Design review: a four-helix minibinder against an EFTu-like domain

The target is the translation elongation factor EFTu-like domain-containing protein from the unclassified Parcubacteria group.

Target sequence: MNHQAEFEIQDVFYIEGRGVVVAGKLLSGELKPGMGTEINGKTSGVKSIEVFNRKADALRAGESAGILLSDVKKEDVSRGTILSF

Starting binder: SEEEFEEFIEAIEEALEEFPEEIREEIRELIKELNKLLEDPNEDSREEIKRLYRKIIAIMSKYMKDDLPRYLRTMFRLELQKIIEKYDKEVEER

Predicted complex (target, then binder):
Amino acid sequence: MNHQAEFEIQDVFYIEGRGVVVAGKLLSGELKPGMGTEINGKTSGVKSIEVFNRKADALRAGESAGILLSDVKKEDVSRGTILSF
Amino acid sequence: SEEEFEEFIEAIEEALEEFPEEIREEIRELIKELNKLLEDPNEDSREEIKRLYRKIIAIMSKYMKDDLPRYLRTMFRLELQKIIEKYDKEVEER
Repeated sequence: MNHQAEFEIQDVFYIEGRGVVVAGKLLSGELKPGMGTEINGKTSGVKSIEVFNRKADALRAGESAGILLSDVKKEDVSRGTILSF
Repeated sequence: SEEEFEEFIEAIEEALEEFPEEIREEIRELIKELNKLLEDPNEDSREEIKRLYRKIIAIMSKYMKDDLPRYLRTMFRLELQKIIEKYDKEVEER
């Protein structure tokens, strides 16, 4: 599928009851819920894009957010990694 | 905006569901105070907003065992950084 966005991971969190969240900055493109990325050969999807006090419909280049990811473990992602969606 | 703040409050209350009622009420009072400052900001508001937010996070950190308090601190720091950068730019341009 088209490569639409690149997200730089600055920190990784596990939130009980919700899952793994990566905080960081979108370097290029536009990110929306439902887009997927490959992590260790497995597809992980964007469940939500979270900014300080709300969920966002989209994240644009230059903006920072927390990204709630599906089907991924905390140890499968790390700081400094660039996720391609 | 009020909608954005309401979502923030909802997220905090959801995370606090299993906390003692007294602690939940303490955090609700801090949130109410924070909301008032956001409705009428001034020079003193920046430091008081920081103080209130830090107090909320400190209380949550006592009762939470996952990464939520650290995540909220990170997300708040990122948002506060944007606010500070915008304000500094406006001062420098005057």

All the structures here, and every change in binding, were predicted rather than measured.

1. Trial 1 combined Glu7Asn, in helix 1 of the binder, with Tyr71His, in helix 4. The pair was predicted to make the binder bind the target worse, so the starting design stayed as the reference. Neither the starting design nor the variant had a modelled pose firm enough to read contacts from. What residues 7 and 71 did against the target was therefore unknown, and the contacts could not explain the drop.

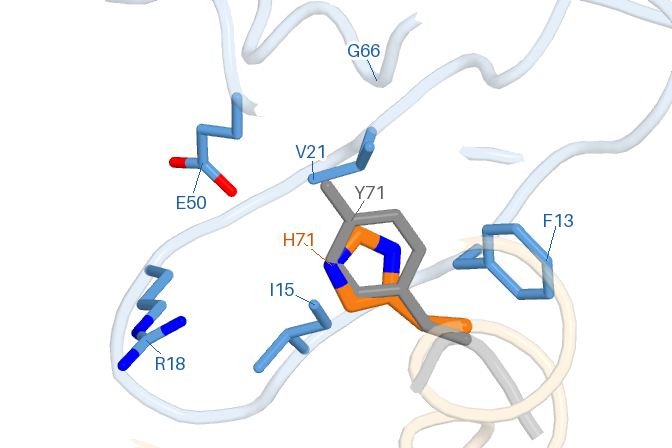
Close-up of Tyr71His, with the old side chain in gray, the new one in orange and the target's Phe13, Ile15, Arg18, Val21, Glu50 and Gly66 in blue. Each close-up shows one of several predicted models, with close polar atoms joined by dashes; some don't hold up in repeat predictions, and the text doesn't count them.

2. Trial 2 returned to the same two positions with Glu7Trp/Tyr71Arg. All told, the variant was predicted to bind the target more weakly, and the reference was kept. One mutation put a large aromatic ring on helix 1, and the other put a positive charge on helix 4. Both models were again too uncertain to place either side chain, so no cause could be assigned.

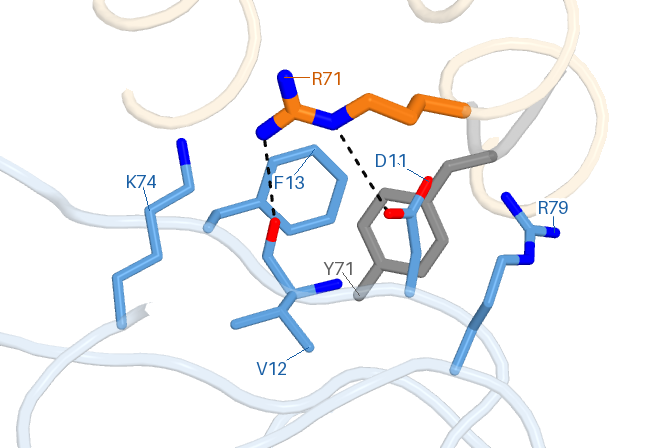
Close-up of Tyr71Arg, with the old binder laid onto the new pose and the target's Asp11, Val12, Phe13, Lys74 and Arg79 drawn.

3. Trial 3 made two changes in helix 4, Met75Leu and Leu78Phe. Introducing them together was predicted to raise the binder's affinity for the target, and the double mutant became the new reference. Its pose was now clear enough to read. Leu75 packed on the target's Val51, while Phe78 lay against Ala23, Gly24, Ser64 and Ala65. A plausible reason is that the broad phenylalanine ring suited a patch of small target residues, though the trial did not separate the two mutations.

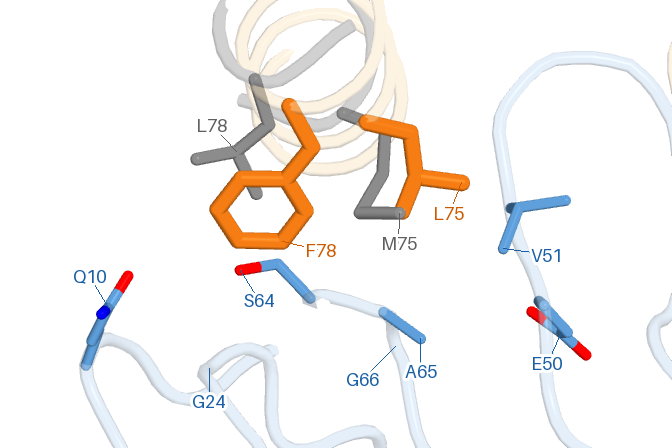
Close-up of Met75Leu and Leu78Phe, with the target's Gln10, Gly24, Glu50, Val51, Ser64, Ala65 and Gly66 drawn.

4. Trial 4 paired Phe8Tyr in helix 1 with Tyr71Glu in helix 4. The variant was expected to bind the target far more weakly than the reference, which stayed in place. In the reference, Phe8 packed on the target's Asn53. Tyr71 packed on Phe13, Ile15, Val21 and Gly66 and hydrogen-bonded to Glu50. The variant had no dependable pose. Glu71 would have brought a negative charge to a largely nonpolar site beside the target's own Glu50, which probably hurt.

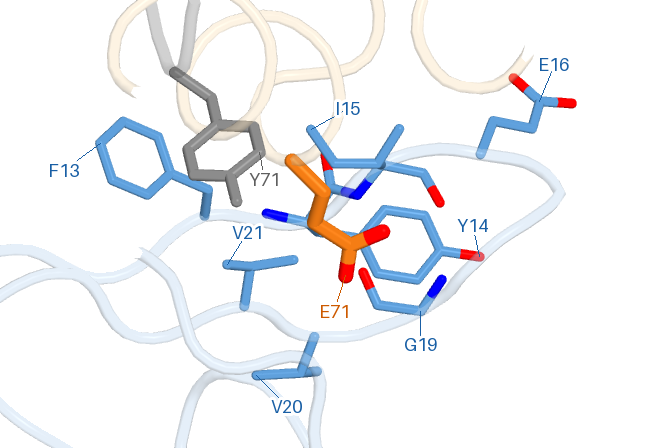
Close-up of Tyr71Glu, with the variant laid onto the earlier design's pose and the target's Phe13, Tyr14, Ile15, Glu16, Gly19, Val20 and Val21 drawn.

5. Trial 5 tested Asp67Trp/Leu75Val, both in helix 4. Under these mutations the predicted affinity moved sharply downward, and the reference did not change. Asp67 had packed on the target's Phe13, formed a salt bridge with its Lys74 and hydrogen-bonded through both side chain and backbone to the backbone of Tyr14. Leu75 had packed on Val51. None of this could be traced in the variant, whose pose was unreliable. Tryptophan has no negative charge to offer Lys74, a likely part of the loss.

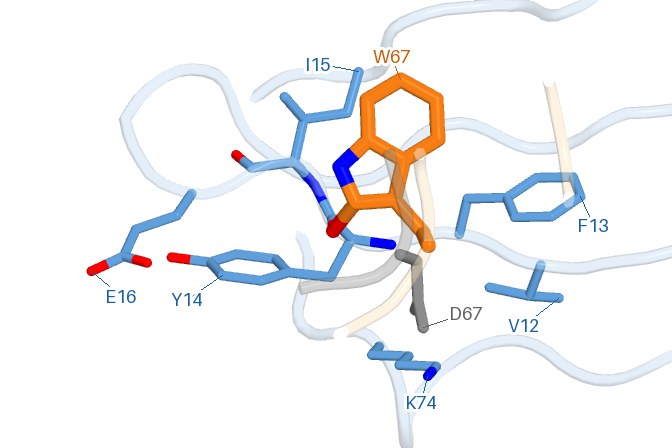
Close-up of Asp67Trp, with the target's Val12, Phe13, Tyr14, Ile15, Glu16 and Lys74 drawn.

6. Trial 6 joined Asp66Lys, in the loop before helix 4, to Glu79Thr, farther along that helix. The pair was predicted to make the binder bind the target about as well as before, and the reference was retained. Asp66 had packed on the target's Glu16 and hydrogen-bonded to its backbone, but with two negative charges close together; Lys66 held no lasting contact. Glu79 had packed on Phe52, which Thr79 only grazed. The binder's Tyr53 also left Phe52, and Asp67 lost its backbone hydrogen bond with Tyr14, while Leu75 gained packing on Phe52. Relief of the charge clash at Glu16 may have offset some of the losses.

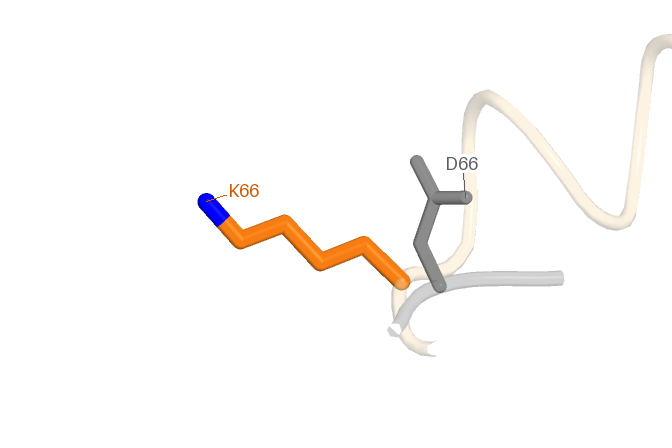
Close-up of Asp66Lys, with the old binder laid onto the new pose and no target residue close enough to be drawn.

7. Trial 7 changed two helix 4 residues, Tyr71Val and Phe78Met. All told, the variant was predicted to bind the target much more weakly, and it was set aside. Both original rings had been in contact: Tyr71 with Phe13, Ile15, Val21, Gly66 and Glu50, and Phe78 with Ala23, Gly24, Ser64 and Ala65. The variant gave no pose that could be trusted. Valine is much smaller than tyrosine and methionine lacks an aromatic ring, so lost packing is a reasonable guess, with the blame undivided.

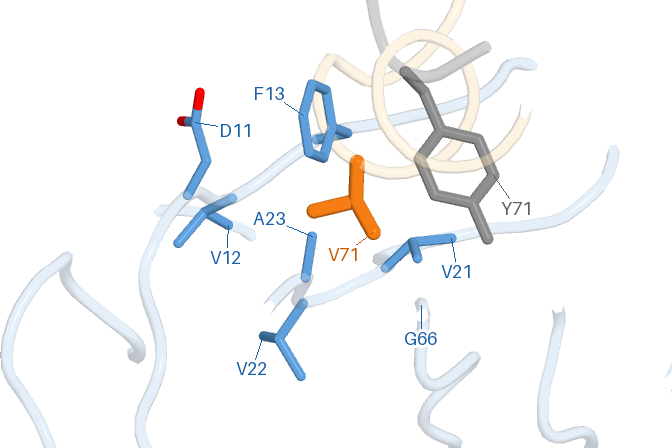
Close-up of Tyr71Val, with the variant laid onto the earlier design's pose and the target's Asp11, Val12, Phe13, Val21, Val22, Ala23 and Gly66 drawn.

8. Trial 8 tried Tyr71Phe/Phe76Leu, again in helix 4. Introducing the pair was predicted to leave the binder's affinity for the target about the same, so the reference stood. Phe71 kept the packing on Phe13, Ile15, Val21 and Gly66 and also packed on Glu50, but the hydrogen bond to Glu50 was gone. Leu76 packed on Phe52 as Phe76 had, and Leu75 now reached Phe52 too. Preserved nonpolar packing probably made up for the missing hydroxyl.

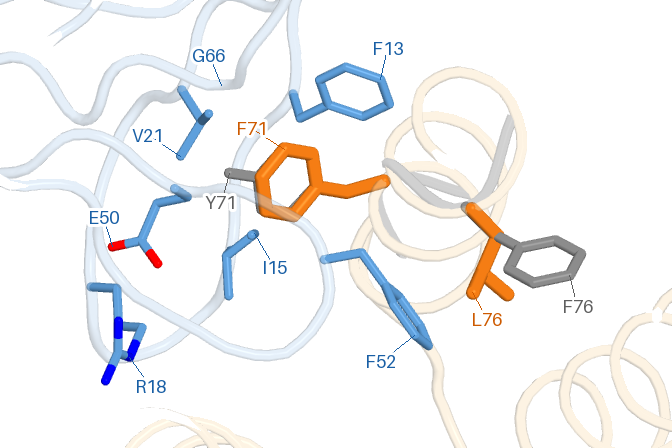
Close-up of Tyr71Phe and Phe76Leu, with the target's Phe13, Ile15, Arg18, Val21, Glu50, Phe52 and Gly66 drawn.

9. Trial 9 placed Glu7Leu in helix 1 and Leu75Val in helix 4. Compared with the reference, which was kept, the variant was expected to bind the target about as tightly. Glu7 had only brushed the target's Lys55, and Leu7 found no stable partner. At position 75, packing moved from Val51 to Phe52, while the binder's Tyr53 came away from Phe52. Leucine and valine are both nonpolar, which may be why the exchange cost little.

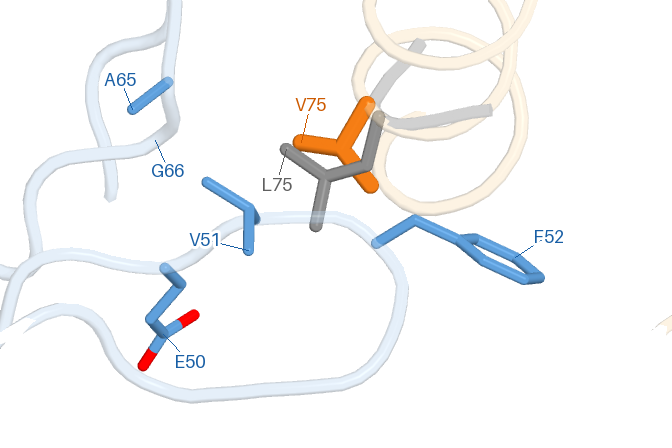
Close-up of Leu75Val, with the target's Glu50, Val51, Phe52, Ala65 and Gly66 drawn.

10. Trial 10 introduced Glu4Leu in helix 1 and Glu48Val in helix 3. Under this pair the predicted affinity moved upward, and the variant was carried forward as the reference. Glu4 had packed on the target's Arg54 and formed a salt bridge with it. Leu4 gave up that charge pairing but packed on Glu50, Asn53, Arg54 and Lys55, and Glu7 gained a salt bridge with Arg18. Position 48 had no lasting target contact before or after. The wider packing may have outweighed the lost salt bridge, although any effect of Val48 was not isolated.

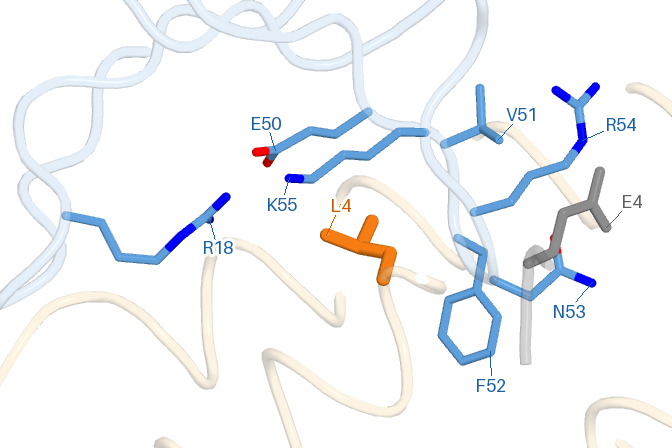
Close-up of Glu4Leu, with the old binder laid onto the new pose and the target's Arg18, Glu50, Val51, Phe52, Asn53, Arg54 and Lys55 drawn.

11. Trial 11 combined Glu2Met in helix 1 with Leu72Arg in helix 4. The pair was predicted to make the binder bind the target far worse, and the reference remained. Neither Glu2 nor Leu72 had held a steady contact with the target, so no lost interaction accounts for the fall. The variant's pose was also unreliable. Leu72 may have helped pack the binder's own helices, where a charged arginine would fit poorly, but the contacts do not show this.

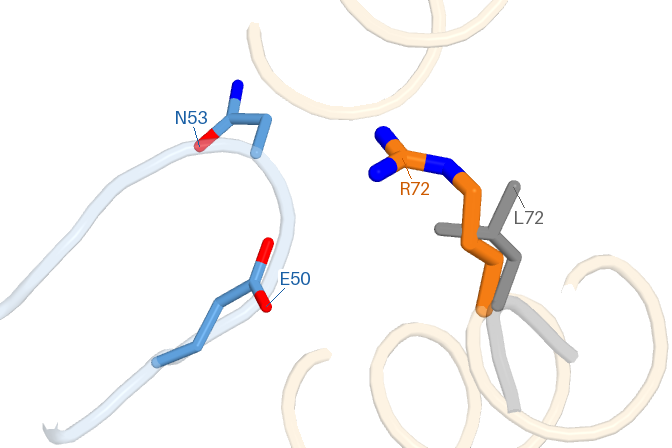
Close-up of Leu72Arg, with the target's Glu50 and Asn53 drawn.

12. Trial 12 tested Phe8Leu in helix 1 together with Arg73Leu in helix 4. All told, the variant was predicted to bind the target more strongly, and it became the reference. Phe8 had only skimmed Arg18, and Leu8 made an equally light touch on Phe52. Residue 73 had no steady contact either way. The whole pose shifted: Ile12 gained packing on Phe52, while Leu4 left Glu50, Arg54 and Lys55. Since contacts were both won and lost, they do not clearly explain the gain.

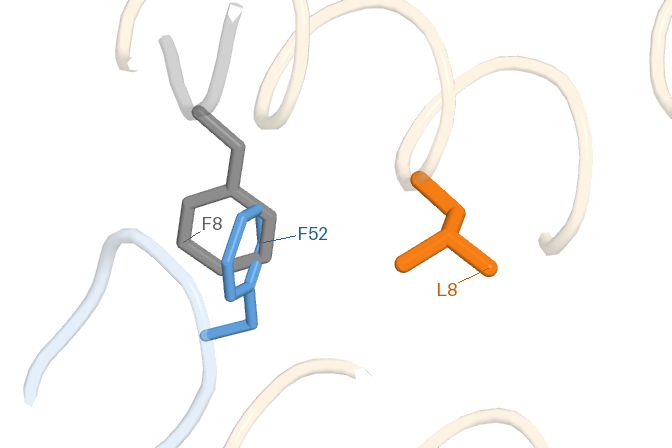
Close-up of Phe8Leu, with the old binder laid onto the new pose and the target's Phe52 drawn.

13. Trial 13 made Leu68Arg/Lys82Asn, both in helix 4. Introducing them was predicted to keep the binder's affinity for the target about where it was, and the reference was not replaced. Leu68 had packed on the target's Ile15, which Arg68 merely grazed. Residue 82 had no lasting contact in either design. The binder's Thr74 gained packing on Phe13, which may have compensated for the weaker nonpolar contact at Ile15.

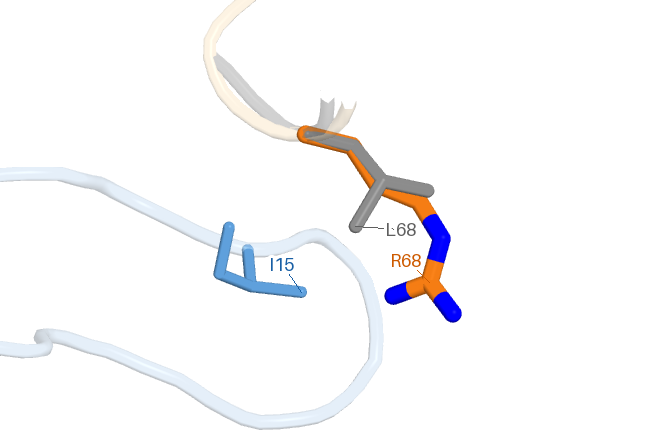
Close-up of Leu68Arg, with the target's Ile15 drawn.

14. Trial 14 altered neighbors in helix 4, Leu75Phe and Phe76Arg. The variant was expected to bind the target far more weakly than the reference, which was kept. Leu75 had packed on Val51 and Phe52; Phe75 instead packed on Ala23, Ala65 and Gly66. Phe76 had packed on Phe52, but Arg76 only skimmed Glu50. The pose shifted, and Ile12 lost Phe52, Tyr71 lost Gly66 and Phe78 lost Ala23. New contacts from Asp66 to Tyr14, Ile15 and the backbone of Glu16 did not compensate. The bulkier Phe75 may have crowded its neighbors, but Arg76 could have contributed.

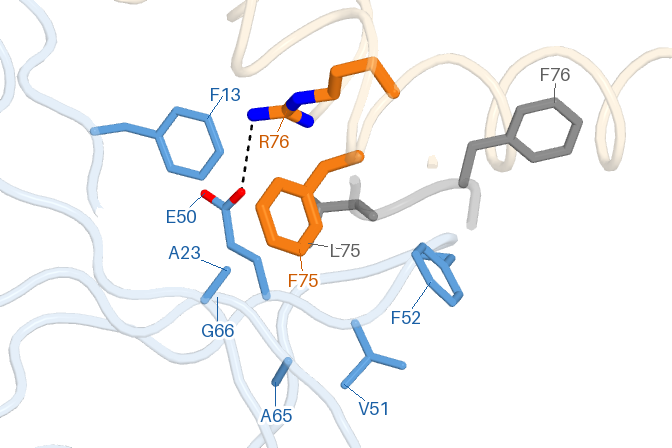
Close-up of Leu75Phe and Phe76Arg, with the target's Phe13, Ala23, Glu50, Val51, Phe52, Ala65 and Gly66 drawn.

15. Trial 15 exchanged one aromatic residue for another at two helix 4 positions, Tyr71Trp and Phe78Tyr. Under this pair the predicted affinity moved downward, and the reference held. Trp71 still packed on Phe13, Ile15, Val21 and Gly66, and also on Glu50, but lost the hydrogen bond to Glu50. Tyr78 gained hydrogen bonds to Gln10 and the backbone of Gly24 while still packing on Ala23, Ser64 and Ala65. With so much contact retained, the drop is not well explained; tryptophan's extra bulk is one possibility.

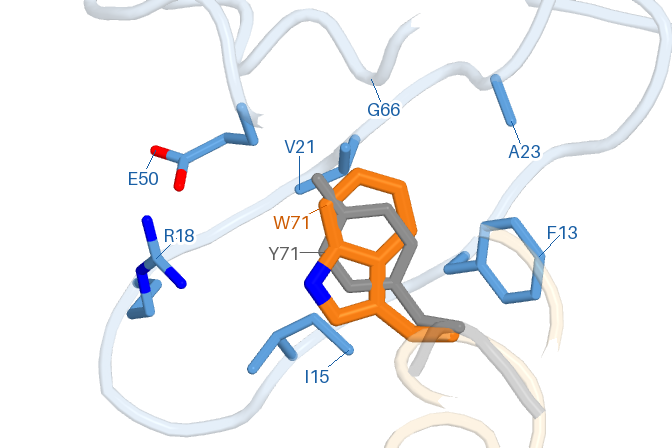
Close-up of Tyr71Trp, with the target's Phe13, Ile15, Arg18, Val21, Ala23, Glu50 and Gly66 drawn.

16. Trial 16 paired Asp67Met with Thr74Trp, both in helix 4. The mutations were predicted to make the binder bind the target much worse, leaving the reference as it was. Asp67 had packed on Phe13, hydrogen-bonded to the backbone of Tyr14 and formed a salt bridge with the target's Lys74. The binder's own Thr74 had lightly touched Phe13 and Ala23. No trustworthy pose emerged for the variant. Methionine cannot replace the charge on Asp67, a likely cost, but bulky Trp74 may also have done harm.

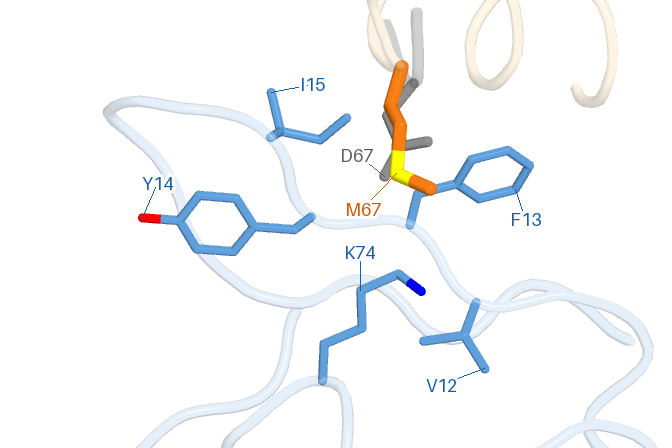
Close-up of Asp67Met, with the target's Val12, Phe13, Tyr14, Ile15 and Lys74 drawn.

17. Trial 17 combined Glu7Gln in helix 1 with Tyr71Leu in helix 4. All told, the variant was predicted to bind the target about equally well, and the reference stayed. Residue 7 had no lasting contact before or after. Leu71 kept the packing on Phe13, Ile15 and Val21 but lost Gly66 and the hydrogen bond to Glu50. Thr74 gained packing on Phe13, and Leu75 on Glu50. Leucine's nonpolar bulk, with those gains, was probably enough to hold the site.

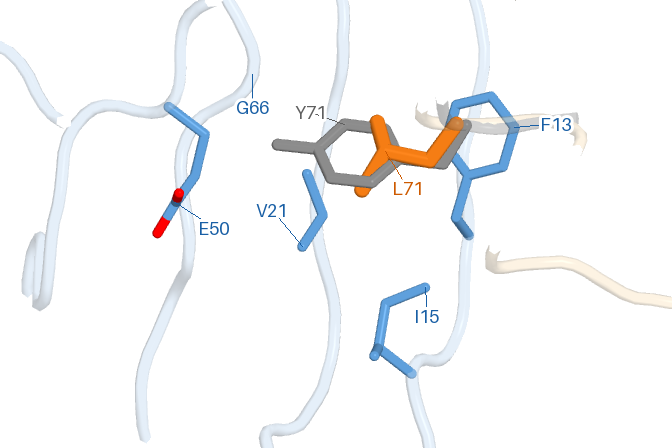
Close-up of Tyr71Leu, with the target's Phe13, Ile15, Val21, Glu50 and Gly66 drawn.

18. Trial 18 brought together Phe5Val in helix 1 and Glu79Gly in helix 4. Introducing the pair was predicted to raise the binder's affinity for the target by a large margin, and the variant replaced the reference. Residue 5 had no steady target contact in either form. Glu79 had packed on Phe52, which Gly79 only brushed, and Ile12 and Phe76 also lost their packing there. The listed contacts therefore shrank as the prediction improved, so they do not explain the result.

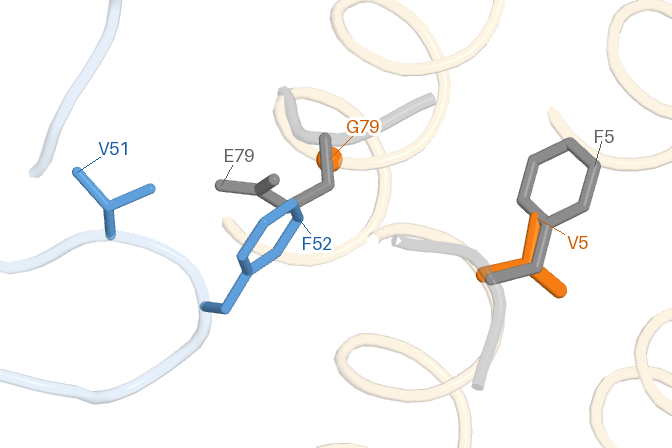
Close-up of Glu79Gly and Phe5Val, with the target's Val51 and Phe52 drawn.

The trial 18 design was the best of the run, predicted to bind far better than the starting design.

Final binder: SEELVEELIEAIEEALEEFPEEIREEIRELIKELNKLLEDPNEDSREVIKRLYRKIIAIMSKYMKDDLPRYLLTLFRFGLQKIIEKYDKEVEER

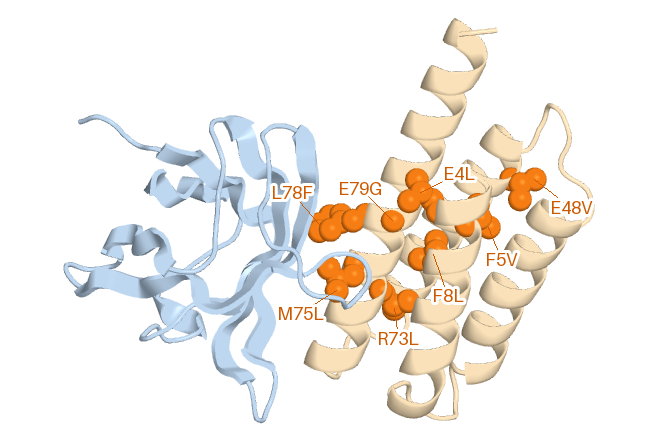
The whole final complex, with the target in pale blue, the binder in pale orange and the side chains that differ from the start shown as orange spheres.

What this target wants from a binder, as far as the predictions go, is a helix like helix 4 that sets nonpolar side chains against its strands and keeps one well-placed negative charge. Position 71 carries the center, over Phe13, Ile15 and Val21. The predictions favor a large nonpolar or aromatic side chain there: tyrosine, phenylalanine and leucine all held up, so the hydrogen bond to Glu50 seems dispensable. Pairs containing valine, glutamate or tryptophan fared worse, as did histidine and arginine in the unplaced starting design. Position 78 favors phenylalanine against Ala23, Gly24, Ser64 and Ala65; methionine and tyrosine appeared only in losing pairs that also changed position 71.

Position 67 favors aspartate, which pairs with the target's Lys74 and the backbone of Tyr14. Both replacements came in pairs that fell far, though Leu75Val, the partner in one, was tolerated elsewhere. Position 75 accepts leucine or valine, while phenylalanine is suspect, having failed beside Phe76Arg. Position 68 can pack on Ile15, yet arginine was tolerated there. Around Phe52, contacts from helices 1 and 4 came and went without tracking the predicted outcome, so they are a poor guide alone. Finally, a residue that does not touch the target is not necessarily free to change: the pair containing Leu72Arg failed badly, while Phe5Val came in with the largest gain.